# Substitutions in a minibinder against a Streptomyces nuclear transport factor 2 family protein

A tryptophan near the N-terminus marked the binding site on the target, a nuclear transport factor 2 family protein from an unclassified Streptomyces. The site was mostly helical, with a cysteine-bearing loop and a short stretch of strand alongside.

Target sequence: MNPSEPWPKRVSVEHVYLSYAYLNARDYDAFASLLDEDVTLRESDGTAAFGRAAVTAAEECRRFTYVIEDLWGSAEKMVVTGIRRRPEDPCTAVDFAAIFNLSKCGLISSCRTYVAPVSADEEARGGARKET

Starting binder sequence: MSEAEEERLLSRTYMEIARRQAERNPDAAEHRLGFLERNFPDFTPATQEEMRPLIAEVKRLIAEARRR

Computed backbone of the complex, before any changes:
């Protein structure tokens, strides 16, 4: 099968994957390069950051590690699901879903992230979590 | 804006990021370059024409950064 996604969507997919790859690698300069100047970030805990520098600083302070499980959408709007944790404590792992808006240039213009606790079955198999 | 013009402008912006990264982060620039090069055959001739010199420039900058 040779059909390929339109180029704008391929760029948006790549930039969303790279955003998490750069965060995982702690390459905040490269991460910032994917952000629109007026980017907004909204988190499940109610925090928000506005602007490339503030969003980058917020991610640097939080230092989560991400594993992407699924990604779909359009060139201008992408949804990601996966696992998010702090690197020093695997017991902090949660399911996440993130909704991205991207500009015509493929830069991230907004990201809103939602989290949910992992299931009891996953907790029992994957490590010591205090709740399900 | 036409689909072909959008493709060309988006590709230009994409490679401009790679060019800015080449000196400070040649590995990140190389990754970006590789992604664009894998997609190059699917571009219109206008996009290919514009991208060829940008590809060459980014490759030169990466090589220069790595010689340090």
């Amino acid at each position: 099968m040779n059909p390929s996604e339109p180029w704008p969507k391929r760029v948006s997919v790549e930039h969303v994957y790279l955003s998490y790859a750069y965060l995982n690698a702690r390459d905040y300069d490269a991460f910032a390069s994917l952000l629109d100047e007026d980017v907004t970030l909204r988190e499940s805990d109610g925090t928000a950051a506005f602007g490339r520098a503030a969003v980058t600083a917020a991610e640097e302070c939080r230092r989560f590690t991400y594993v992407i499980e699924d990604l779909w959408g359009s060139a201008e709007k992408m949804v990601v699901t996966g696992i998010r944790r702090r690197p020093e404590d695997p017991c902090t792992a949660v399911d996440f879903a993130a909704i991205f808006n991207l500009s015509k240039c493929g830069l991230i213009s907004s990201c809103r992230t939602y989290v949910a606790p992992v299931s009891a079955d996953e907790e029992a198999r994957g490590g010591a979590r205090k709740e399900t | 804006m036409s689909e072909a013009e959008e493709e060309r402008l988006l590709s230009r912006t994409y490679m401009e990021i790679a060019r800015r990264q080449a000196e400070r982060n040649p590995d990140a620039a190389e990754h970006r370059l590789g992604f664009l090069e894998r997609n190059f055959p699917d571009f219109t001739p206008a996009t290919q024409e514009e991208m060829r010199p940008l590809i060459a420039e980014v490759k030169r900058l990466i090589a220069e950064a790595r010689r340090r």

The 68-residue binder met the site with the first two of its three helices, and several of its side chains gathered around the target's W7. All structures and outcomes below came from computational prediction, and none was measured in a laboratory. Each variant was compared with the best design up to that point, called the parent sequence.

## 1. L10I and H31Y

Predicted affinity for the target after L10I and H31Y improved. In helix 1, isoleucine kept the leucine's packing against target P8, V11 and C105, though not W7. In helix 2, tyrosine preserved the histidine's hydrogen bond to target E14 and added packing against E14 and L18. That extra packing may have helped, but the substitutions were not tested separately. Elsewhere, binder D42 lost its salt bridge to target R10. Both substitutions were carried forward.

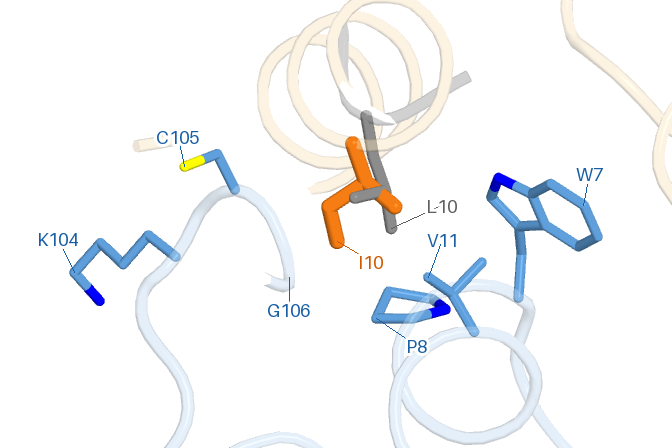
L10I near target W7, P8, V11 and C105, with the old side chain gray, the new one orange and target residues blue. In every panel, a dashed line is a polar contact in that particular model; the text counts only contacts that most of the models share.

## 2. E6R, Y14R and I17M

Upon E6R, Y14R and I17M, the complex was predicted to form far less readily, and no reliable binding geometry emerged. In the parent, these helix 1 residues had rested against target P8, V11 and H15, and S33, respectively. A charged arginine at position 14 may have been a poor partner for the nonpolar V11. The parent was retained.

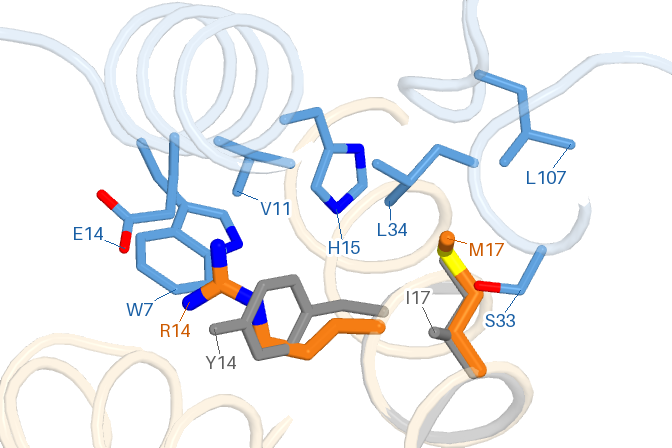
Y14R and I17M laid onto the parent's pose, near target V11, E14, H15 and S33.

## 3. T13P and R32F

Modelled binding of the T13P/R32F variant showed a large loss relative to the parent, with no dependable pose. T13 had packed against target C105 and L107, and R32 had hydrogen-bonded to target H15. Proline tends to disrupt a helix, and phenylalanine cannot make that hydrogen bond, so either could have been responsible. Neither was kept.

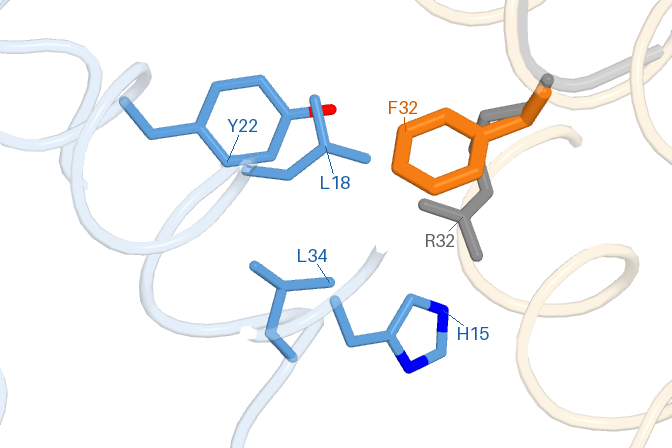
R32F laid onto the parent's pose, near target H15, L18, Y22 and L34.

## 4. I10F, Y31D and L36W

The combination of I10F, Y31D and L36W was predicted to be strongly unfavorable, and the binder could not be placed with confidence. Bulkier rings replaced I10, which lay against target P8, V11 and C105, and L36, which lay against target W7. Aspartate also put a negative charge where Y31 had hydrogen-bonded to the acidic target E14. Crowding and repulsion were both plausible causes. The parent stood.

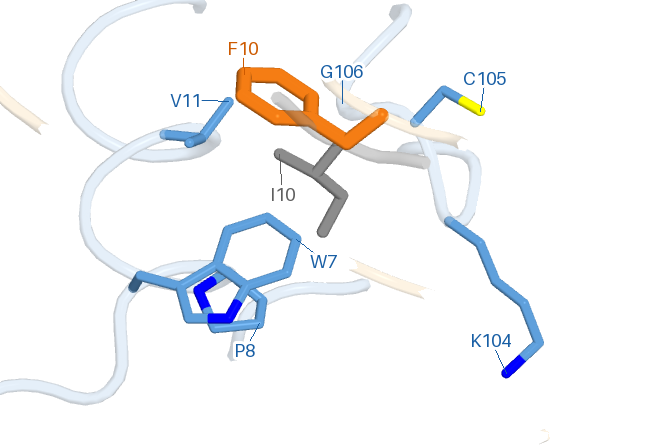
I10F near target W7, P8, V11 and C105.

## 5. E6A, Y14W and N39H

With E6A, Y14W and N39H, the binder was expected to hold the target more tightly than the parent did. Alanine gave up the contact between position 6 and target P8. Tryptophan kept the tyrosine's packing on target V11 and H15 and also reached E14. Histidine, like the asparagine before it, packed against target W7 and hydrogen-bonded to R10. No single substitution could be credited, and all three entered the parent sequence.

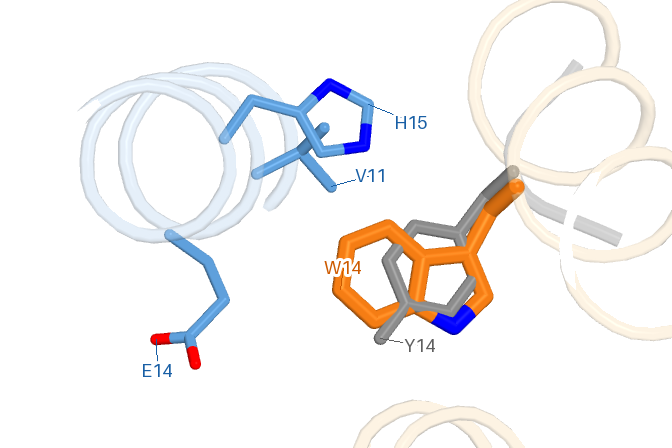
Y14W near target V11, E14 and H15.

## 6. E7R, R32Y and F43Y

Computed affinity after E7R, R32Y and F43Y fell sharply, and no trustworthy pose remained. Binder E7 had only grazed target W7, whereas F43, in the loop after helix 2, had packed against it. A ring again replaced R32, the hydrogen-bond partner of target H15, and may have fitted poorly, although the other two changes were also candidates. The variant was discarded.

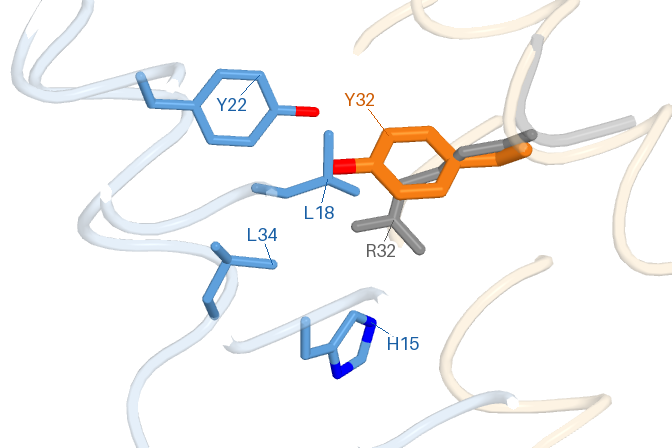
R32Y laid onto the parent's pose, near target H15, L18, Y22 and L34.

## 7. R32Q and R67A

Upon R32Q and R67A, the modelled complex formed less readily. Glutamine dropped the hydrogen bond to target H15, instead packing against L18 and hydrogen-bonding to Y22. Position 67, in helix 3, made no lasting target contact in either form. Losing the H15 bond may have mattered, but an indirect effect of R67A could not be excluded. The parent was unchanged.

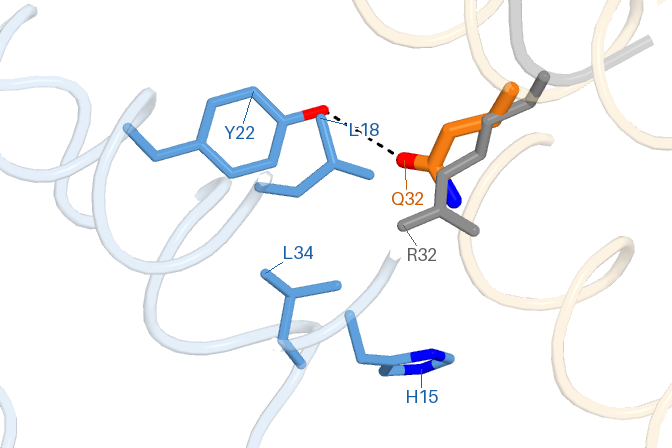
R32Q near target H15, L18, Y22 and L34.

## 8. W14Y and Y31K

For the W14Y/Y31K variant, predicted binding showed a loss relative to the parent. Tyrosine at position 14 still packed on target V11 and H15 but no longer reached E14. Lysine at position 31 formed no stable contact, despite a charge complementary to target E14, so the tyrosine's hydrogen bond and packing both disappeared. This suggested that opposite charge alone did not replace a well-placed ring. Neither substitution was adopted.

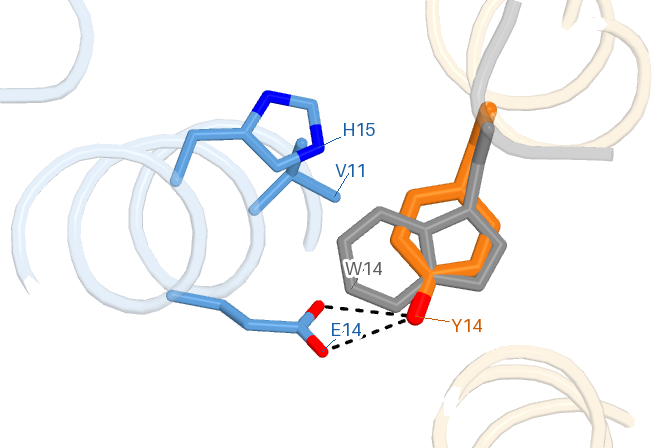
W14Y near target V11, E14 and H15.

## 9. R24K, R32K and R38I

Together, R24K, R32K and R38I were computed to be highly unfavorable. Lysine at position 24 preserved the salt bridge to target D29, and isoleucine at position 38 removed a positive charge close to target R10. Lysine at position 32, however, lost the hydrogen bond to target H15 and only brushed H15, L18 and Y22. That was the clearest visible cost, though it did not obviously explain so large a drop. The parent was kept.

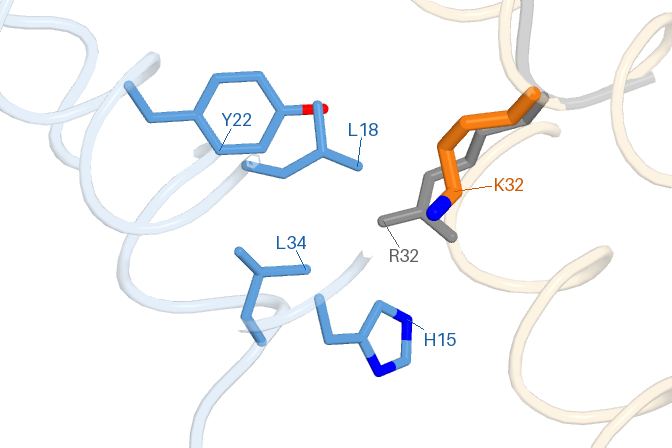
R32K near target H15, L18, Y22 and L34.

## 10. L36H, H39N and E49A

The variant carrying L36H, H39N and E49A was predicted to be a much looser binder than the parent. The pose shifted: positions 36 and 39 both left target W7, the hydrogen bond to target R10 vanished, and binder L9 lost target K104. Position 49 stayed out of the interface. Because asparagine had served at position 39 in earlier designs, the polar replacement of L36 seemed the likelier cause. The variant was set aside.

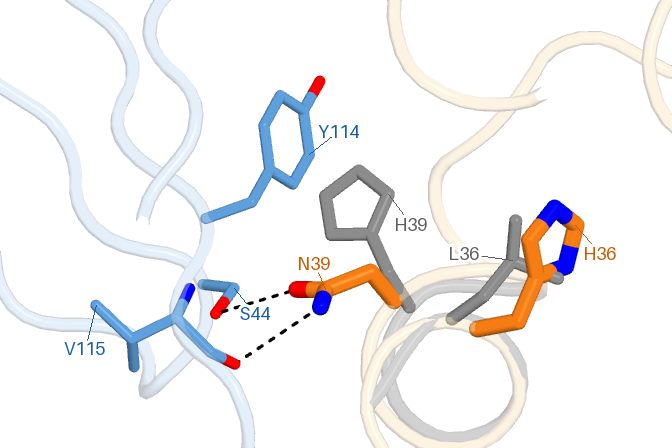
H39N and L36H, with the parent laid onto the new pose, near target S44, Y114 and V115.

## 11. W14V and R32Q

Modelled affinity after W14V and R32Q improved. The small valine contacted only target V11, while glutamine this time kept the hydrogen bond to target H15. Binder T13 gained a hydrogen bond to the backbone of target C105, Q21 gained packing on target S33, and F35 on target V11. Since R32Q had accompanied a loss in variant 7, its effect appeared to depend on context; removing the bulky tryptophan may have let the helices settle differently. Both substitutions passed into the parent sequence.

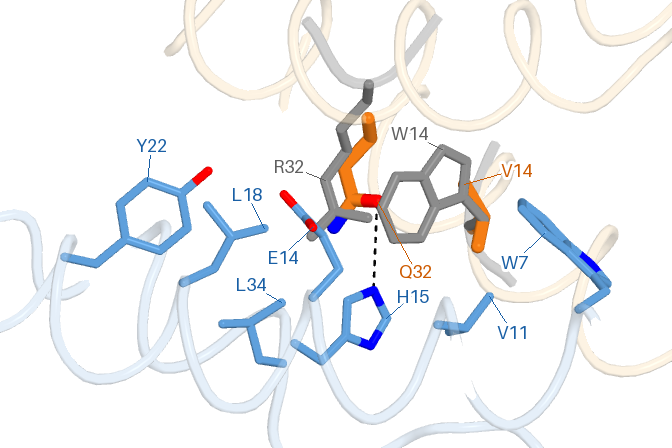
W14V and R32Q near target V11, E14, H15, L18 and Y22.

## 12. I17F and F35W

Upon I17F and F35W, the complex was expected to form much less readily, and no credible pose was found. I17 had rested on target S33, while F35 had fitted among target W7, R10, V11 and E14. Both replacements were larger and may have overfilled these spaces. Neither was carried forward.

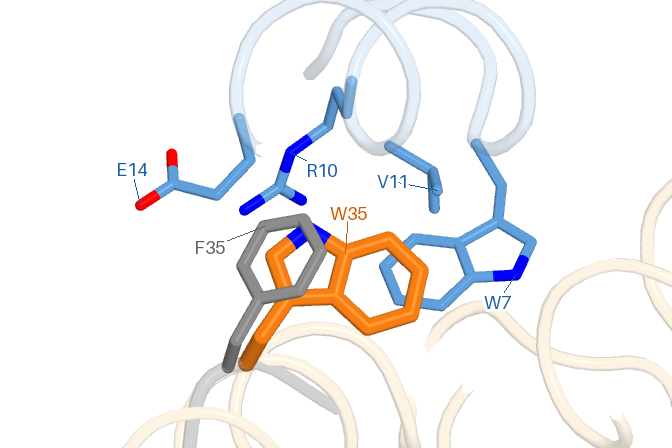
F35W laid onto the parent's pose, near target W7, R10, V11 and E14.

## 13. I10Q and S11N

Computed binding of the I10Q/S11N variant fell far below that of the parent. Glutamine kept target P8 and C105 and added a hydrogen bond to the K104 backbone, but lost the isoleucine's packing on W7 and V11. Asparagine retained the serine's hydrogen bond to target W7, while binder L36 lost contact with that ring. The new polar bond apparently did not repay the lost nonpolar packing. The parent remained in place.

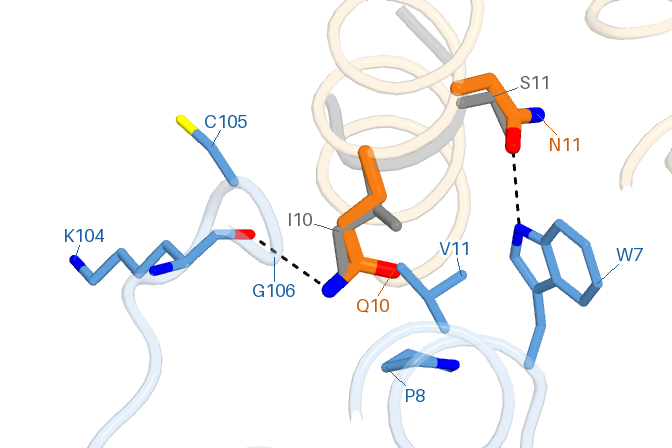
I10Q and S11N near target W7, P8, V11, K104 and C105.

## 14. S11N and F43Y

The pairing of S11N and F43Y was predicted to be very unfavorable and gave no reliable pose. Both positions had contacted target W7, serine through a hydrogen bond and phenylalanine through packing. Each substitution had already appeared in another large loss, hinting at little tolerance for added bulk around this ring, although neither was tested alone. The variant was dropped.

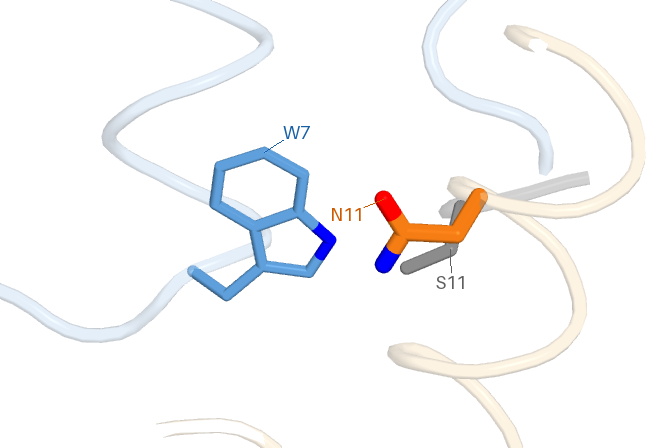
S11N laid onto the parent's pose, beside target W7.

## 15. M1D, L9W and Y31V

With M1D, L9W and Y31V, the binder was modelled as far weaker than the parent, and its placement was uncertain. M1 had packed against target K104, and L9 against K104 and C105, where tryptophan may have been too large. Valine could not reproduce the hydrogen bond from Y31 to target E14 and was probably too short to reach L18. The parent was retained.

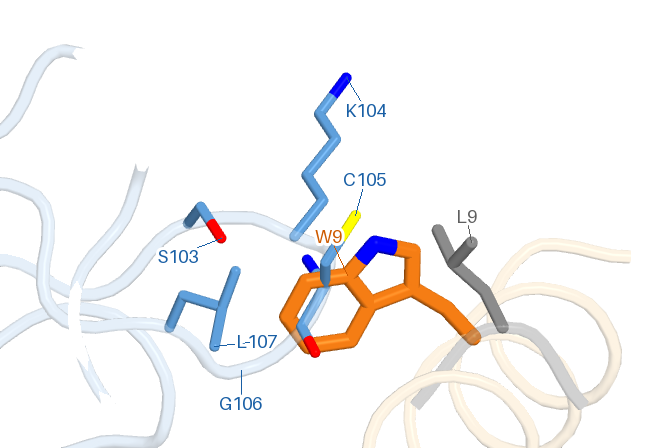
L9W laid onto the parent's pose, near target K104, C105 and L107.

## 16. E7I, A28D and F35L

Expected affinity after E7I, A28D and F35L was greatly reduced, with no convincing binding geometry. Binder E7 had only skimmed target W7, and A28 had lain lightly against target Y22 and A30. F35 had made much broader contact, so losing its ring was a plausible cause, as was placing a charge at position 28. None of the three was kept.

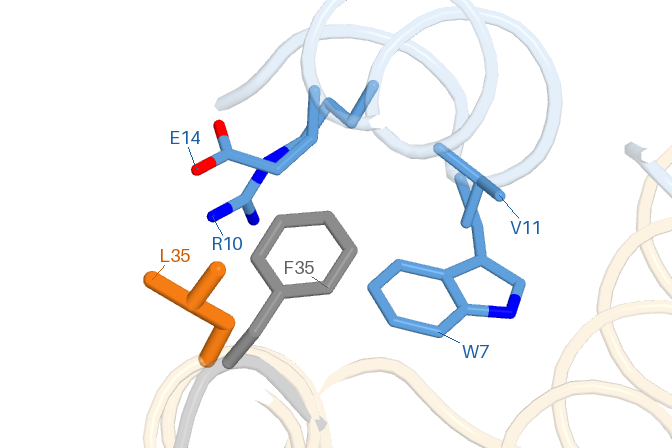
F35L laid onto the parent's pose, near target W7, R10, V11 and E14.

## Best design and preferences of the target

Variant 11 was the best design overall. It differed from the start by E6A, L10I, Y14V, H31Y, R32Q and N39H, had a confidently modelled interface, and was predicted to bind far better.

Final binder sequence: MSEAEAERLISRTVMEIARRQAERNPDAAEYQLGFLERHFPDFTPATQEEMRPLIAEVKRLIAEARRR

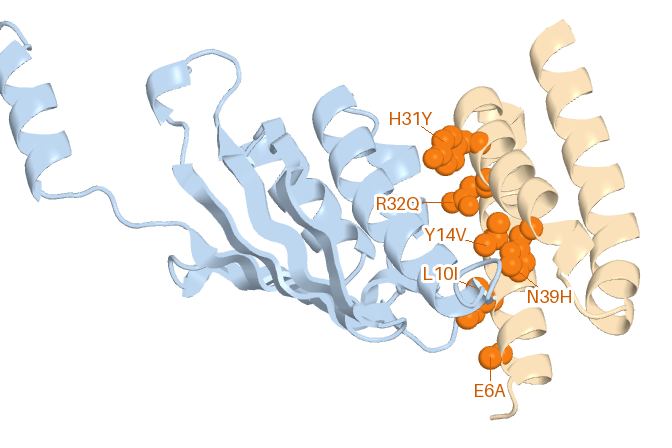
The final complex, with the target pale blue, the binder pale orange and side chains that differ from the start as orange spheres.

Because substitutions always came in groups, preferences at single positions remained inferences. The predictions favored enclosing target W7 with nonpolar binder residues I10, F35, L36 and F43, together with a small hydrogen-bonding serine at position 11 and a histidine at position 39 that also reached target R10. Against the target's K104 and C105 loop, they favored the binder's M1, L9 and T13.

Along the target's first helix, the predictions favored tyrosine at binder position 31, for both hydrogen bonding and packing at target E14, and glutamine or arginine at position 32 when it hydrogen-bonded to target H15. Position 14 appeared to need an uncharged side chain against target V11, but not a large one.

The changes to avoid were those seen only in predicted losses: resized or more polar side chains around target W7, larger rings at binder positions 9, 10, 17, 35 and 36, proline in helix 1, replacement of Y31, and an aromatic residue or lysine at position 32.